Client: The target is a phage gp6-like head-tail connector protein.

Target sequence: MAVLTLEETKQYLRVDSSDEDGFISGLIETGERLCADVARMELSELEAHLPMVRIAVLYAAAYLYEHREQADHGELVQTLRSLLFGIRKEVF

Starting minibinder: QSILRRFKRLIKALKRRKKRTKLSKSERQMEQEFINYLENPLKYFEKNGIDEESENFIEAAIRVAFKLYRVPVQ

Backbone model:
């Protein structure tokens, strides 16, 4: 499932060259897995919430792109968990 | 309440940015979906107040808006 296009993501990252296309594609995939993990959902279930899943994955990719040297991304995980909590809260 | 005021300012800033910025059709749609996602929680918070989970949600929304849309909220 392609939640984001590579070109769409590159626009948000302000990356103009193709030198990092493989790296950025990997970050998108990593973001998808993180979002599925923190939401405790399968990727197919996340498709029902695509507008927010797209934004969450984009945020994750942008975060990892800027913090690629870090081993611990606890802040990212916490942000994604808090953001995606709204999908599961029926009273919103 | 300070964090509720920040949340309201965030949503307002996103709406103004969407109207003032040259965006592709796809970019405009994505930003609108983010705005839509935030408006129902705002209505809920105004009626029911804010607990810790709600504060965490607002903090996350602020981080996302800053990173993706360059919207500062003070």
């Amino acid at each position: 499932m392609a939640v984001l296009t590579l070109e769409e993501t590159k626009q948000y990252l302000r990356v103009d060259s193709s030198d990092e296309d493989g790296f950025i594609s990997g970050l998108i995939e990593t973001g998808e897995r993180l979002c599925a993990d923190v939401a405790r959902m399968e990727l197919s279930e996340l498709e029902a919430h695509l507008p927010m899943v797209r934004i969450a994955v984009l945020y994750a990719a942008a975060y990892l792109y800027e913090h690629r040297e870090q081993a611990d991304h606890g802040e990212l995980v916490q942000t994604l968990r808090s953001l995606l909590f709204g999908i599961r809260k029926e009273v919103f | 309440q300070s964090i509720l005021r920040r949340f309201k300012r965030l949503i307002k800033a996103l709406k103004r940015r969407k109207k003032r910025t040259k965006l592709s059709k796809s970019e405009r749609q994505m930003e609108q979906e983010f705005i839509n996602y935030l408006e129902n929680p705002l209505k809920y918070f105004e009626k029911n107040g804010i607990d810790e989970e709600s504060e965490n949600f607002i903090e996350a929304a602020i981080r996302v808006a800053f990173k993706l849309y360059r919207v500062p909220v003070q």

Consultant: All structures and binding effects here are computed predictions, not measurements.

Client: Is Y44A expected to increase the binder's affinity for the target?

Consultant: No; no real change is expected, so the parent sequence stays. Y44, on the binder's second helix, rests against target V91 and F92. Alanine gives up both contacts, which suggests the ring is dispensable in this setting.

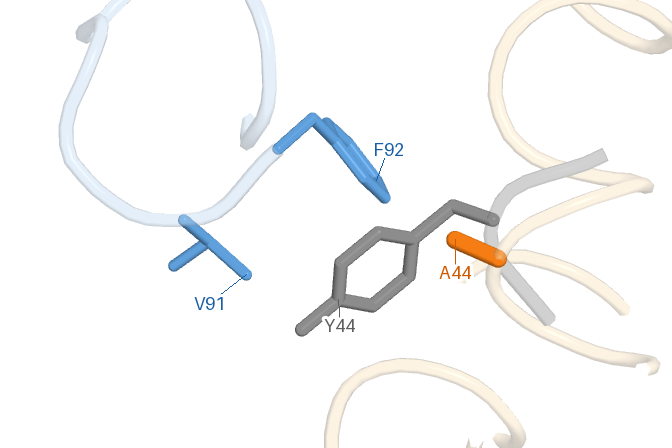
Y44A beside target V91 and F92, with the old side chain gray, the new one orange and target residues blue. Here and below, any dashes link polar atoms that lie close in one sampled model; the text counts only contacts that most of the models share.

Client: So if I introduce S26D, Y44F and F57W, does binding go down?

Consultant: Yes, predicted binding drops sharply. In the parent sequence, S26 hydrogen-bonds to target E8, and F57, on the third helix, meets target L83. The mutant cannot be placed reliably. Aspartate might repel the glutamate, or tryptophan might be too bulky, but no mutation can be singled out.

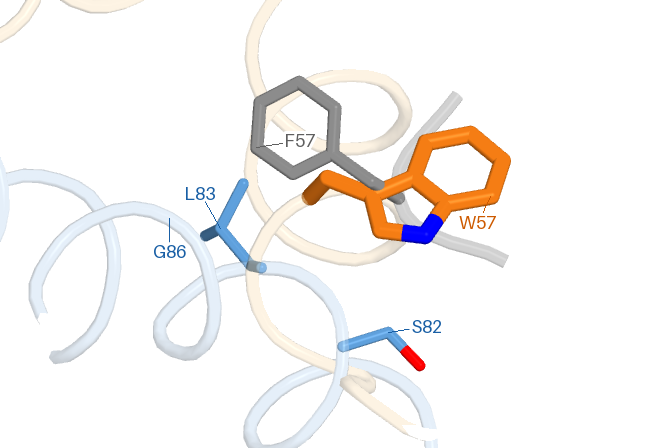
F57W laid onto the parent sequence's pose, near target S82, L83 and G86.

Client: Will E33F let the binder engage the target more strongly?

Consultant: No, about as strongly, by prediction. Glutamate and phenylalanine at this second-helix position both lie against target P51, so the added hydrophobic surface finds no new partner.

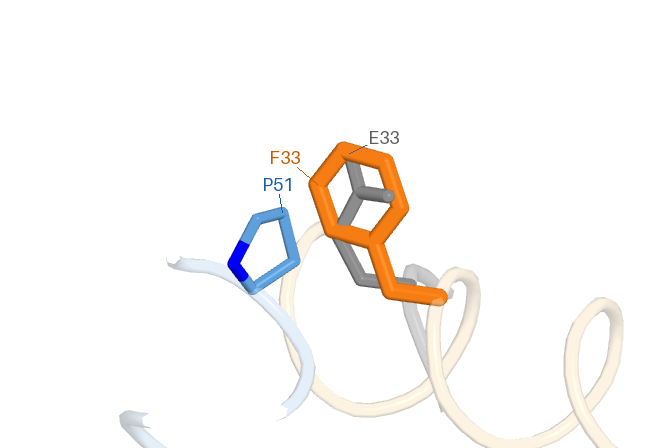
E33F next to target P51.

Client: Label the mutant with F34Y, F57N and K67M as gain, loss or neutral for binding.

Consultant: A large predicted loss. Binder position 34 keeps target M52 and I55, but N57 leaves target L83 and hydrogen-bonds to the backbone of target F92. On the third helix, M67 loses the salt bridge to target E66. Putting polar groups in place of two hydrophobic contacts may be costly, though the effects are not separated.

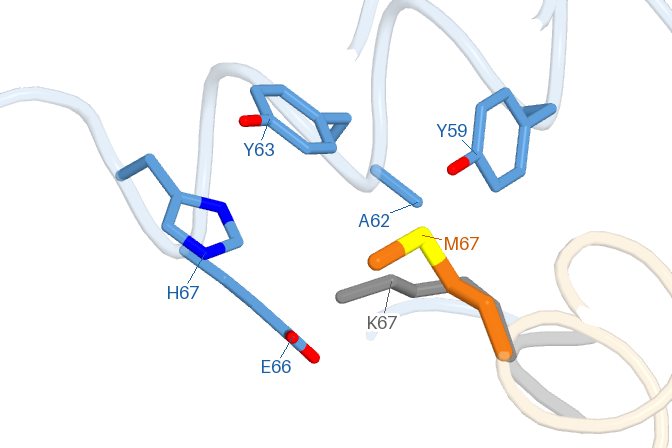
K67M among target Y59, A62, Y63, E66 and H67.

Client: How should the mutant with E27Q, E33N and N40R rank against the parent sequence?

Consultant: Above it in predicted binding, so it becomes the parent sequence. All three sit on the second helix and keep their partners: Q27 meets target Y12, N33 meets target P51, and R40 grazes target F92. The contacts don't explain the gain. Removing two negative charges and adding a positive one might improve the overall electrostatics.

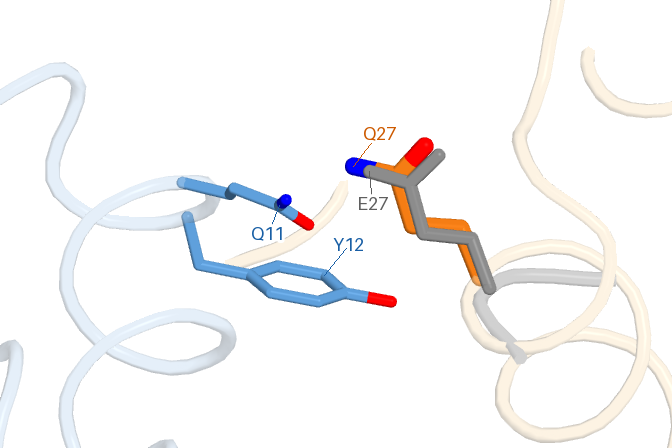
E27Q beside target Q11 and Y12.

Client: Is the mutant with Y37W, R40L and A60L predicted to bind more strongly?

Consultant: No, it appears to bind far more weakly, and its placement is uncertain. Y37, on the binder's second helix, lies against target M52 and hydrogen-bonds to the target backbone at L83, G86 and I87. Binder A60, on the third, nestles among target T79, S82 and L83. Larger side chains may not fit these sites.

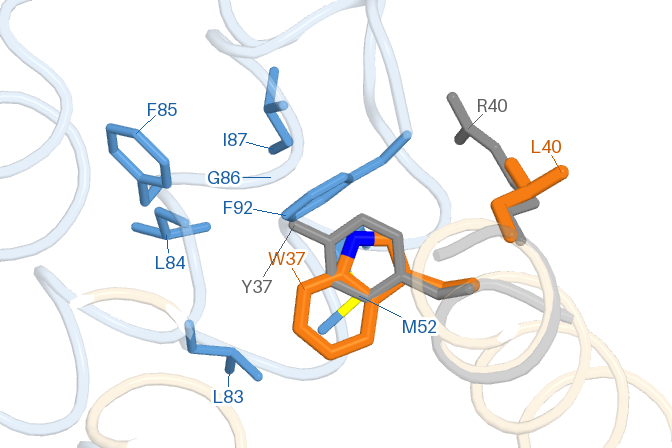
Y37W and R40L laid onto the parent sequence's pose, near target M52, L83, G86, I87 and F92.

Client: Are S26A, R40P and Y44W expected to increase affinity?

Consultant: No; little change is expected. A26 loses the hydrogen bond to target E8, P40 settles against target F92, and W44 keeps target V91 and F92. These positions seem tolerant, although opposing effects could cancel.

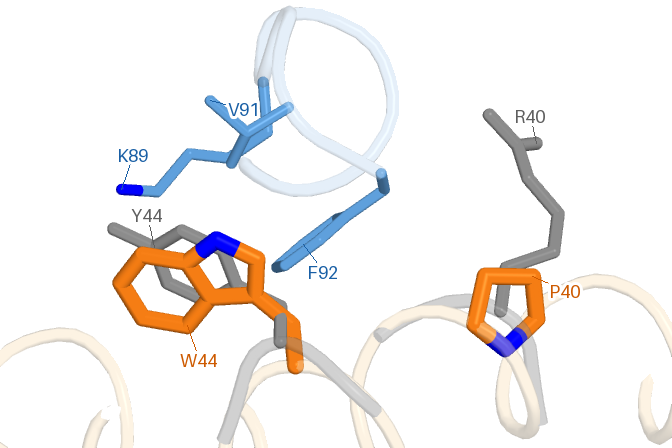
Y44W and R40P near target K89, V91 and F92.

Client: So if I introduce P41G, does binding go down?

Consultant: No, predicted binding goes up, and G41 joins the parent sequence. Proline leans on target F92, whereas glycine only brushes it. Binder Y37 now reaches that ring, and binder Y44 and F45 reach target F85, although hydrogen bonds to target E8 and I87 are lost. Removing a rigid proline from the second helix may let the neighboring aromatics settle more closely.

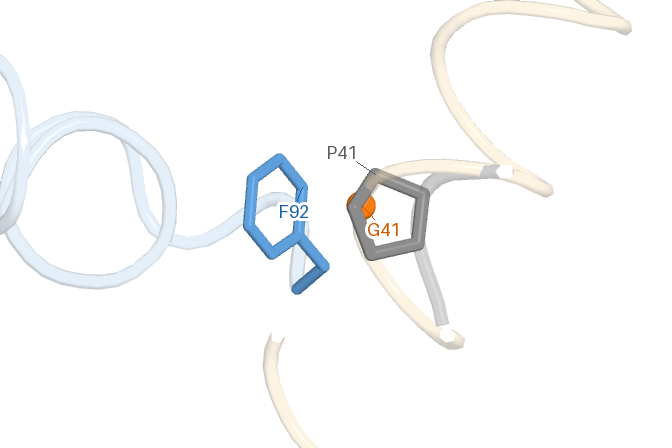
P41G beside target F92.

Client: Will R40E, L68I and R70Q let the binder engage more strongly?

Consultant: No, about as strongly in the prediction. E40 keeps target F92, and I68, on the third helix, adds target Y12 to target L58 and Y59. In the following loop, Q70 replaces a like-charge encounter with target R14 by a hydrogen bond. That looks favorable, yet the set brings no net benefit.

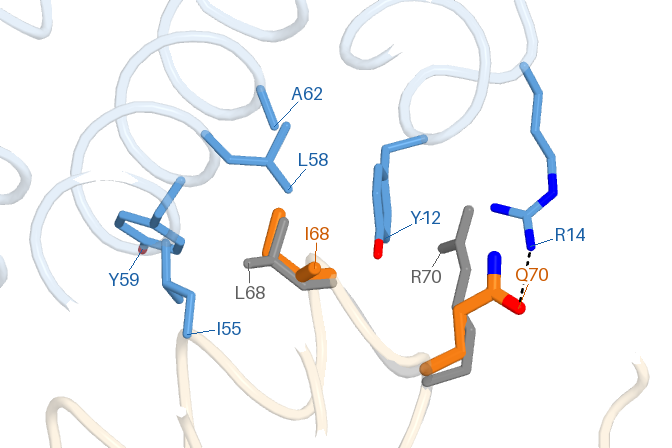
L68I and R70Q near target Y12, R14, L58 and Y59.

Client: Is the mutant with K18L, Q29E and Y69F a gain, a loss or neutral?

Consultant: A predicted gain, and all three enter the parent sequence. Positions 18 and 29, on the first and second helices, have no lasting target contact before or after. Position 69, on the third, skims target Y12 and I55 as tyrosine and only Y12 as phenylalanine. These contacts leave the improvement unexplained.

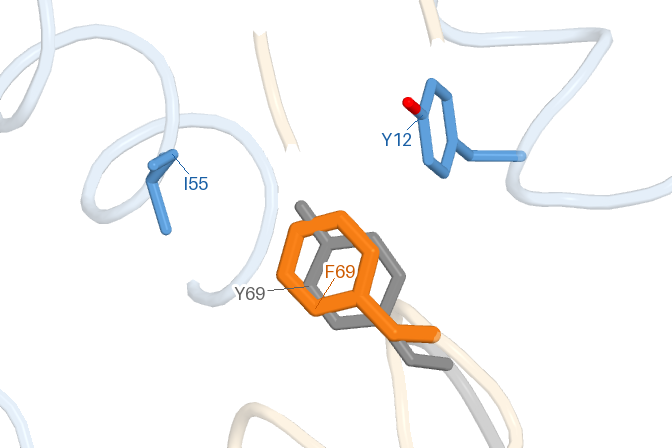
Y69F near target Y12 and I55.

Client: Where does the mutant with Q27L, M30L and Y37M rank against the parent sequence?

Consultant: Far below it in predicted binding. L27 keeps target Y12, and L30 keeps target Y12, R54 and I55. M37, however, retains only target M52, losing target I87 and F92 along with the backbone hydrogen bonds. Losing tyrosine's ring and hydroxyl is a plausible cause, though it is not isolated.

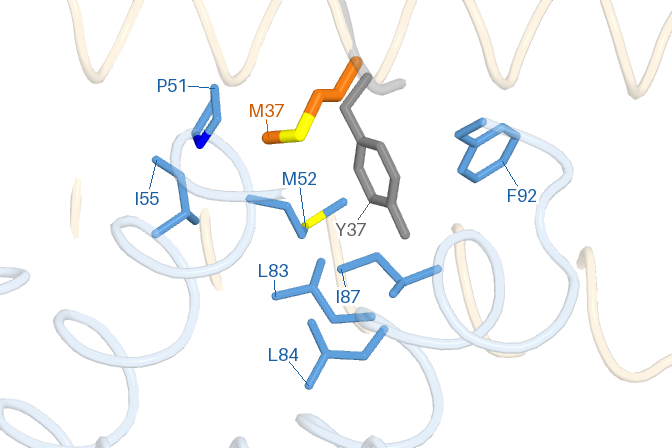
Y37M among target M52, L83, I87 and F92.

Client: Is the mutant with R40K, G41A and K67L predicted to bind more strongly?

Consultant: No, it appears comparable. K40 eases away from target F92 while A41 closes on it. L67 loses the salt bridge to target E66 but keeps target Y59 and A62 and adds target Y63. Hydrophobic contact may make up for the missing charge pair.

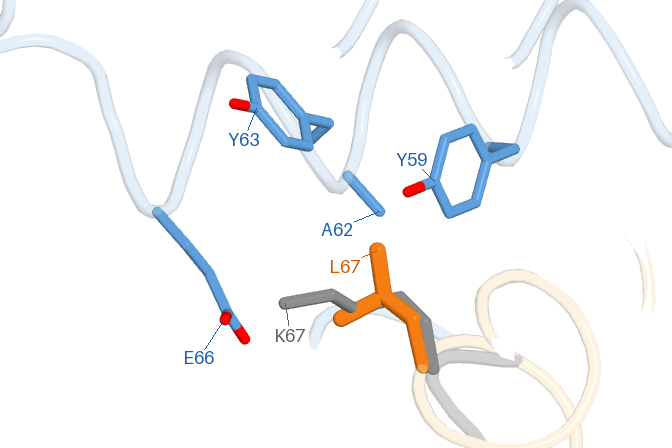
K67L among target Y59, A62, Y63 and E66.

Client: Are Y37Q, F57M and A61G expected to increase affinity?

Consultant: No; a decrease is expected. Q37 keeps target M52 and F92 but, although polar, does not reproduce tyrosine's backbone hydrogen bonds. M57 shifts from target L83 toward target F85, G86 and V91, and G61 may loosen the third helix. New hydrogen bonds to the backbone of target V91 and F92 apparently don't compensate.

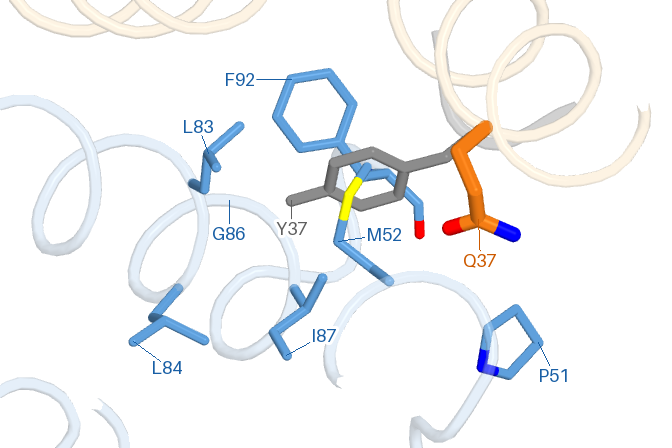
Y37Q among target M52, L83, G86, I87 and F92.

Client: So if I introduce L68Y, does binding go down?

Consultant: Yes, predicted binding drops steeply. Leucine sits against target L58 and Y59. Tyrosine keeps both, hydrogen-bonds to their backbone and adds target Y12 and A62, while binder K67 loses its contact with that alanine. The ring probably crowds a site that suits a smaller hydrophobic side chain, so more contacts need not mean a better fit.

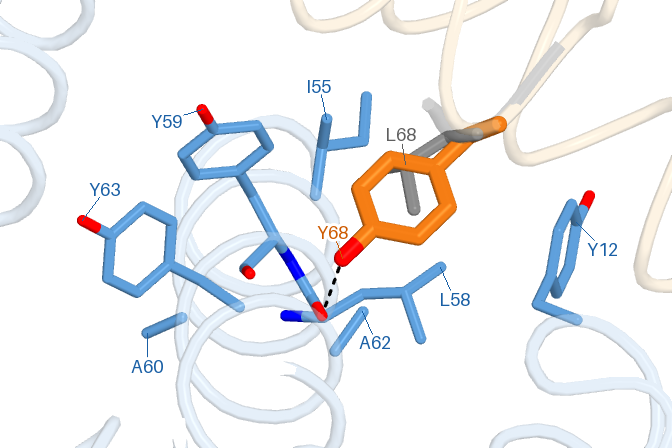
L68Y among target Y12, L58, Y59 and A62.

Client: Will Y37V, V64W and K67V let the binder engage more strongly?

Consultant: No, much less strongly, by prediction. V37 reaches only target M52 and makes none of tyrosine's hydrogen bonds. On the third helix, W64 trades target L83 for target I55 and L58, while V67 loses the salt bridge and scarcely reaches target Y59. Both contacting helices are disturbed, so the cost may be shared.

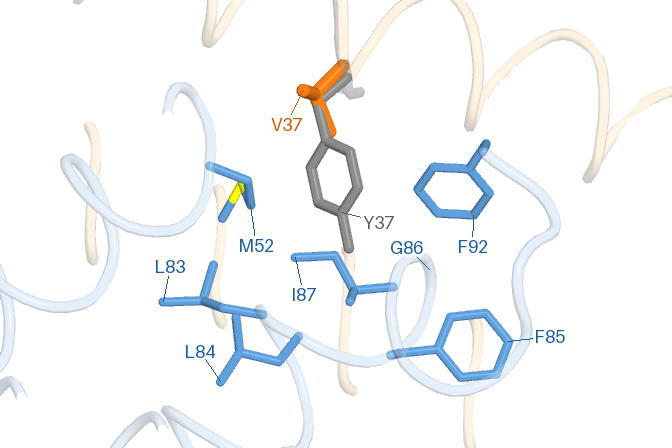
Y37V near target M52, L83, G86, I87 and F92.

Client: Label the mutant with L23M, N33D and K67L as gain, loss or neutral.

Consultant: Neutral for predicted binding. Loop position 23 makes no stable target contact either way, and D33 still meets target P51. L67 again exchanges the salt bridge to target E66 for contact with target Y63, supporting the idea that this charge pair is replaceable.

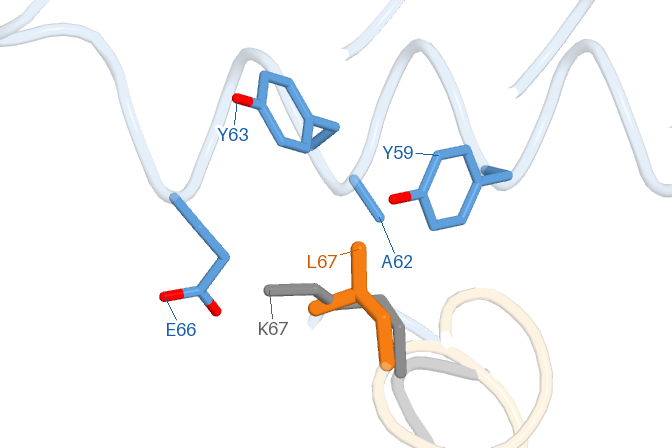
K67L beside target Y59, A62, Y63 and E66.

Client: How should L68K rank against the parent sequence?

Consultant: Below it in predicted binding. Lysine still lies along target L58 and Y59, but neighboring binder K67 loses target A62 and its salt bridge to target E66. A charge probably suits this hydrophobic patch poorly and may unsettle the adjacent lysine.

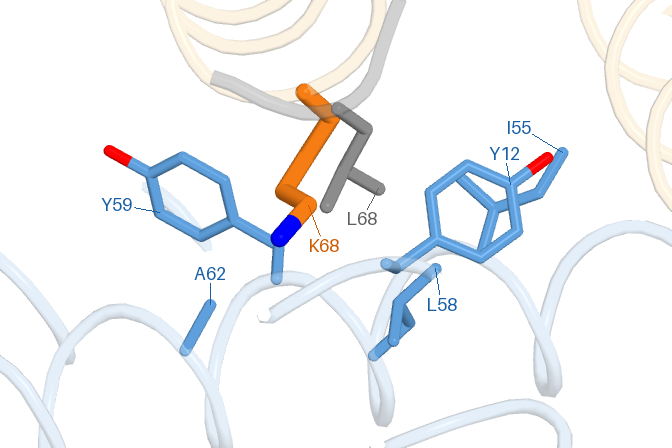
L68K among target Y12, I55, L58, Y59 and A62.

Client: Is the N56Q mutant predicted to bind more strongly?

Consultant: No, it appears comparable. Either amide at this third-helix position only grazes target S82, so the extra length adds no useful contact.

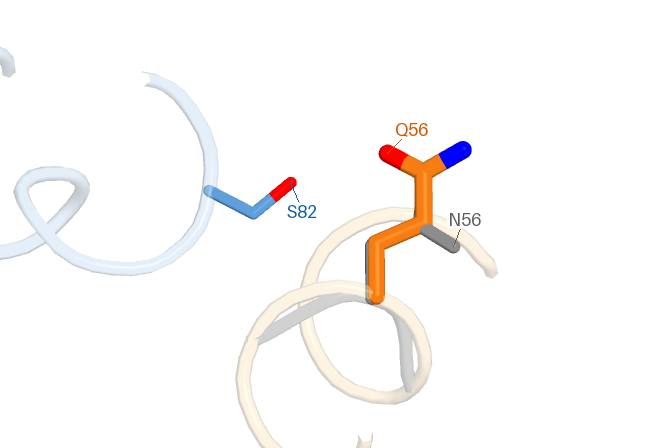
N56Q next to target S82.

Client: Are G41N, A60M and A61S expected to increase affinity?

Consultant: No; a large decrease is expected. N41 brushes target G86 instead of target F92, which also loses binder Y37 and R40. M60 keeps target T79 and S82 but loses target L83, which S61 only skims. Methionine may wedge the helices apart, consistent with the earlier mutant containing A60L, though neither mutation appears alone.

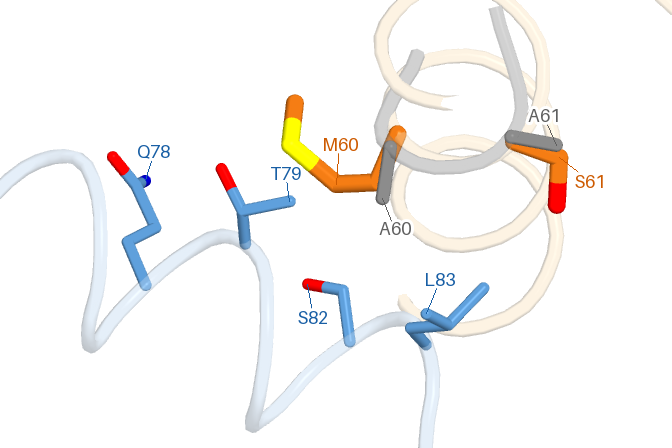
A60M and A61S near target Q78, T79, S82 and L83.

Client: Which design comes out best overall?

Consultant: The one carrying K18L, E27Q, Q29E, E33N, N40R, P41G and Y69F. It ranks far above the start in predicted binding, and its interface is modelled with confidence.

Final sequence: QSILRRFKRLIKALKRRLKRTKLSKSQREMEQNFINYLERGLKYFEKNGIDEESENFIEAAIRVAFKLFRVPVQ

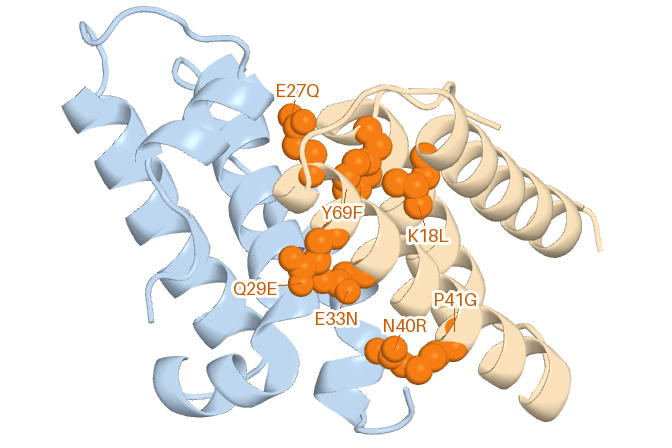
The final complex, with the target pale blue, the binder pale orange and side chains that differ from the start as orange spheres.

Client: What does this target want from a binder?

Consultant: The predictions favor two helices with a largely hydrophobic face. On the second helix, they favor Y37, whose ring meets target M52, I87 and F92 and which hydrogen-bonds to the target backbone at L83 and G86. Every mutant replacing it fares worse, though always with other mutations present. Binder M30 and F34 cover target I55, and glycine is preferred to proline at 41, with binder Y44 and F45 against target F85 and F92.

On the third helix, they favor F57, a small A60 and a compact V64 around target L83, again judging from combined mutations. Single mutations make the case clearer at 68, where leucine suits target L58 and Y59 better than tyrosine or lysine; isoleucine seems tolerated in combination. Position 67 accepts lysine or leucine along target Y59 and A62.

Binder positions 33, 40, 44 and 56 leave room for variation. The predictions argue against replacing Y37 or F57, enlarging 60 or 64, and putting a bulky ring or a positive charge at 68.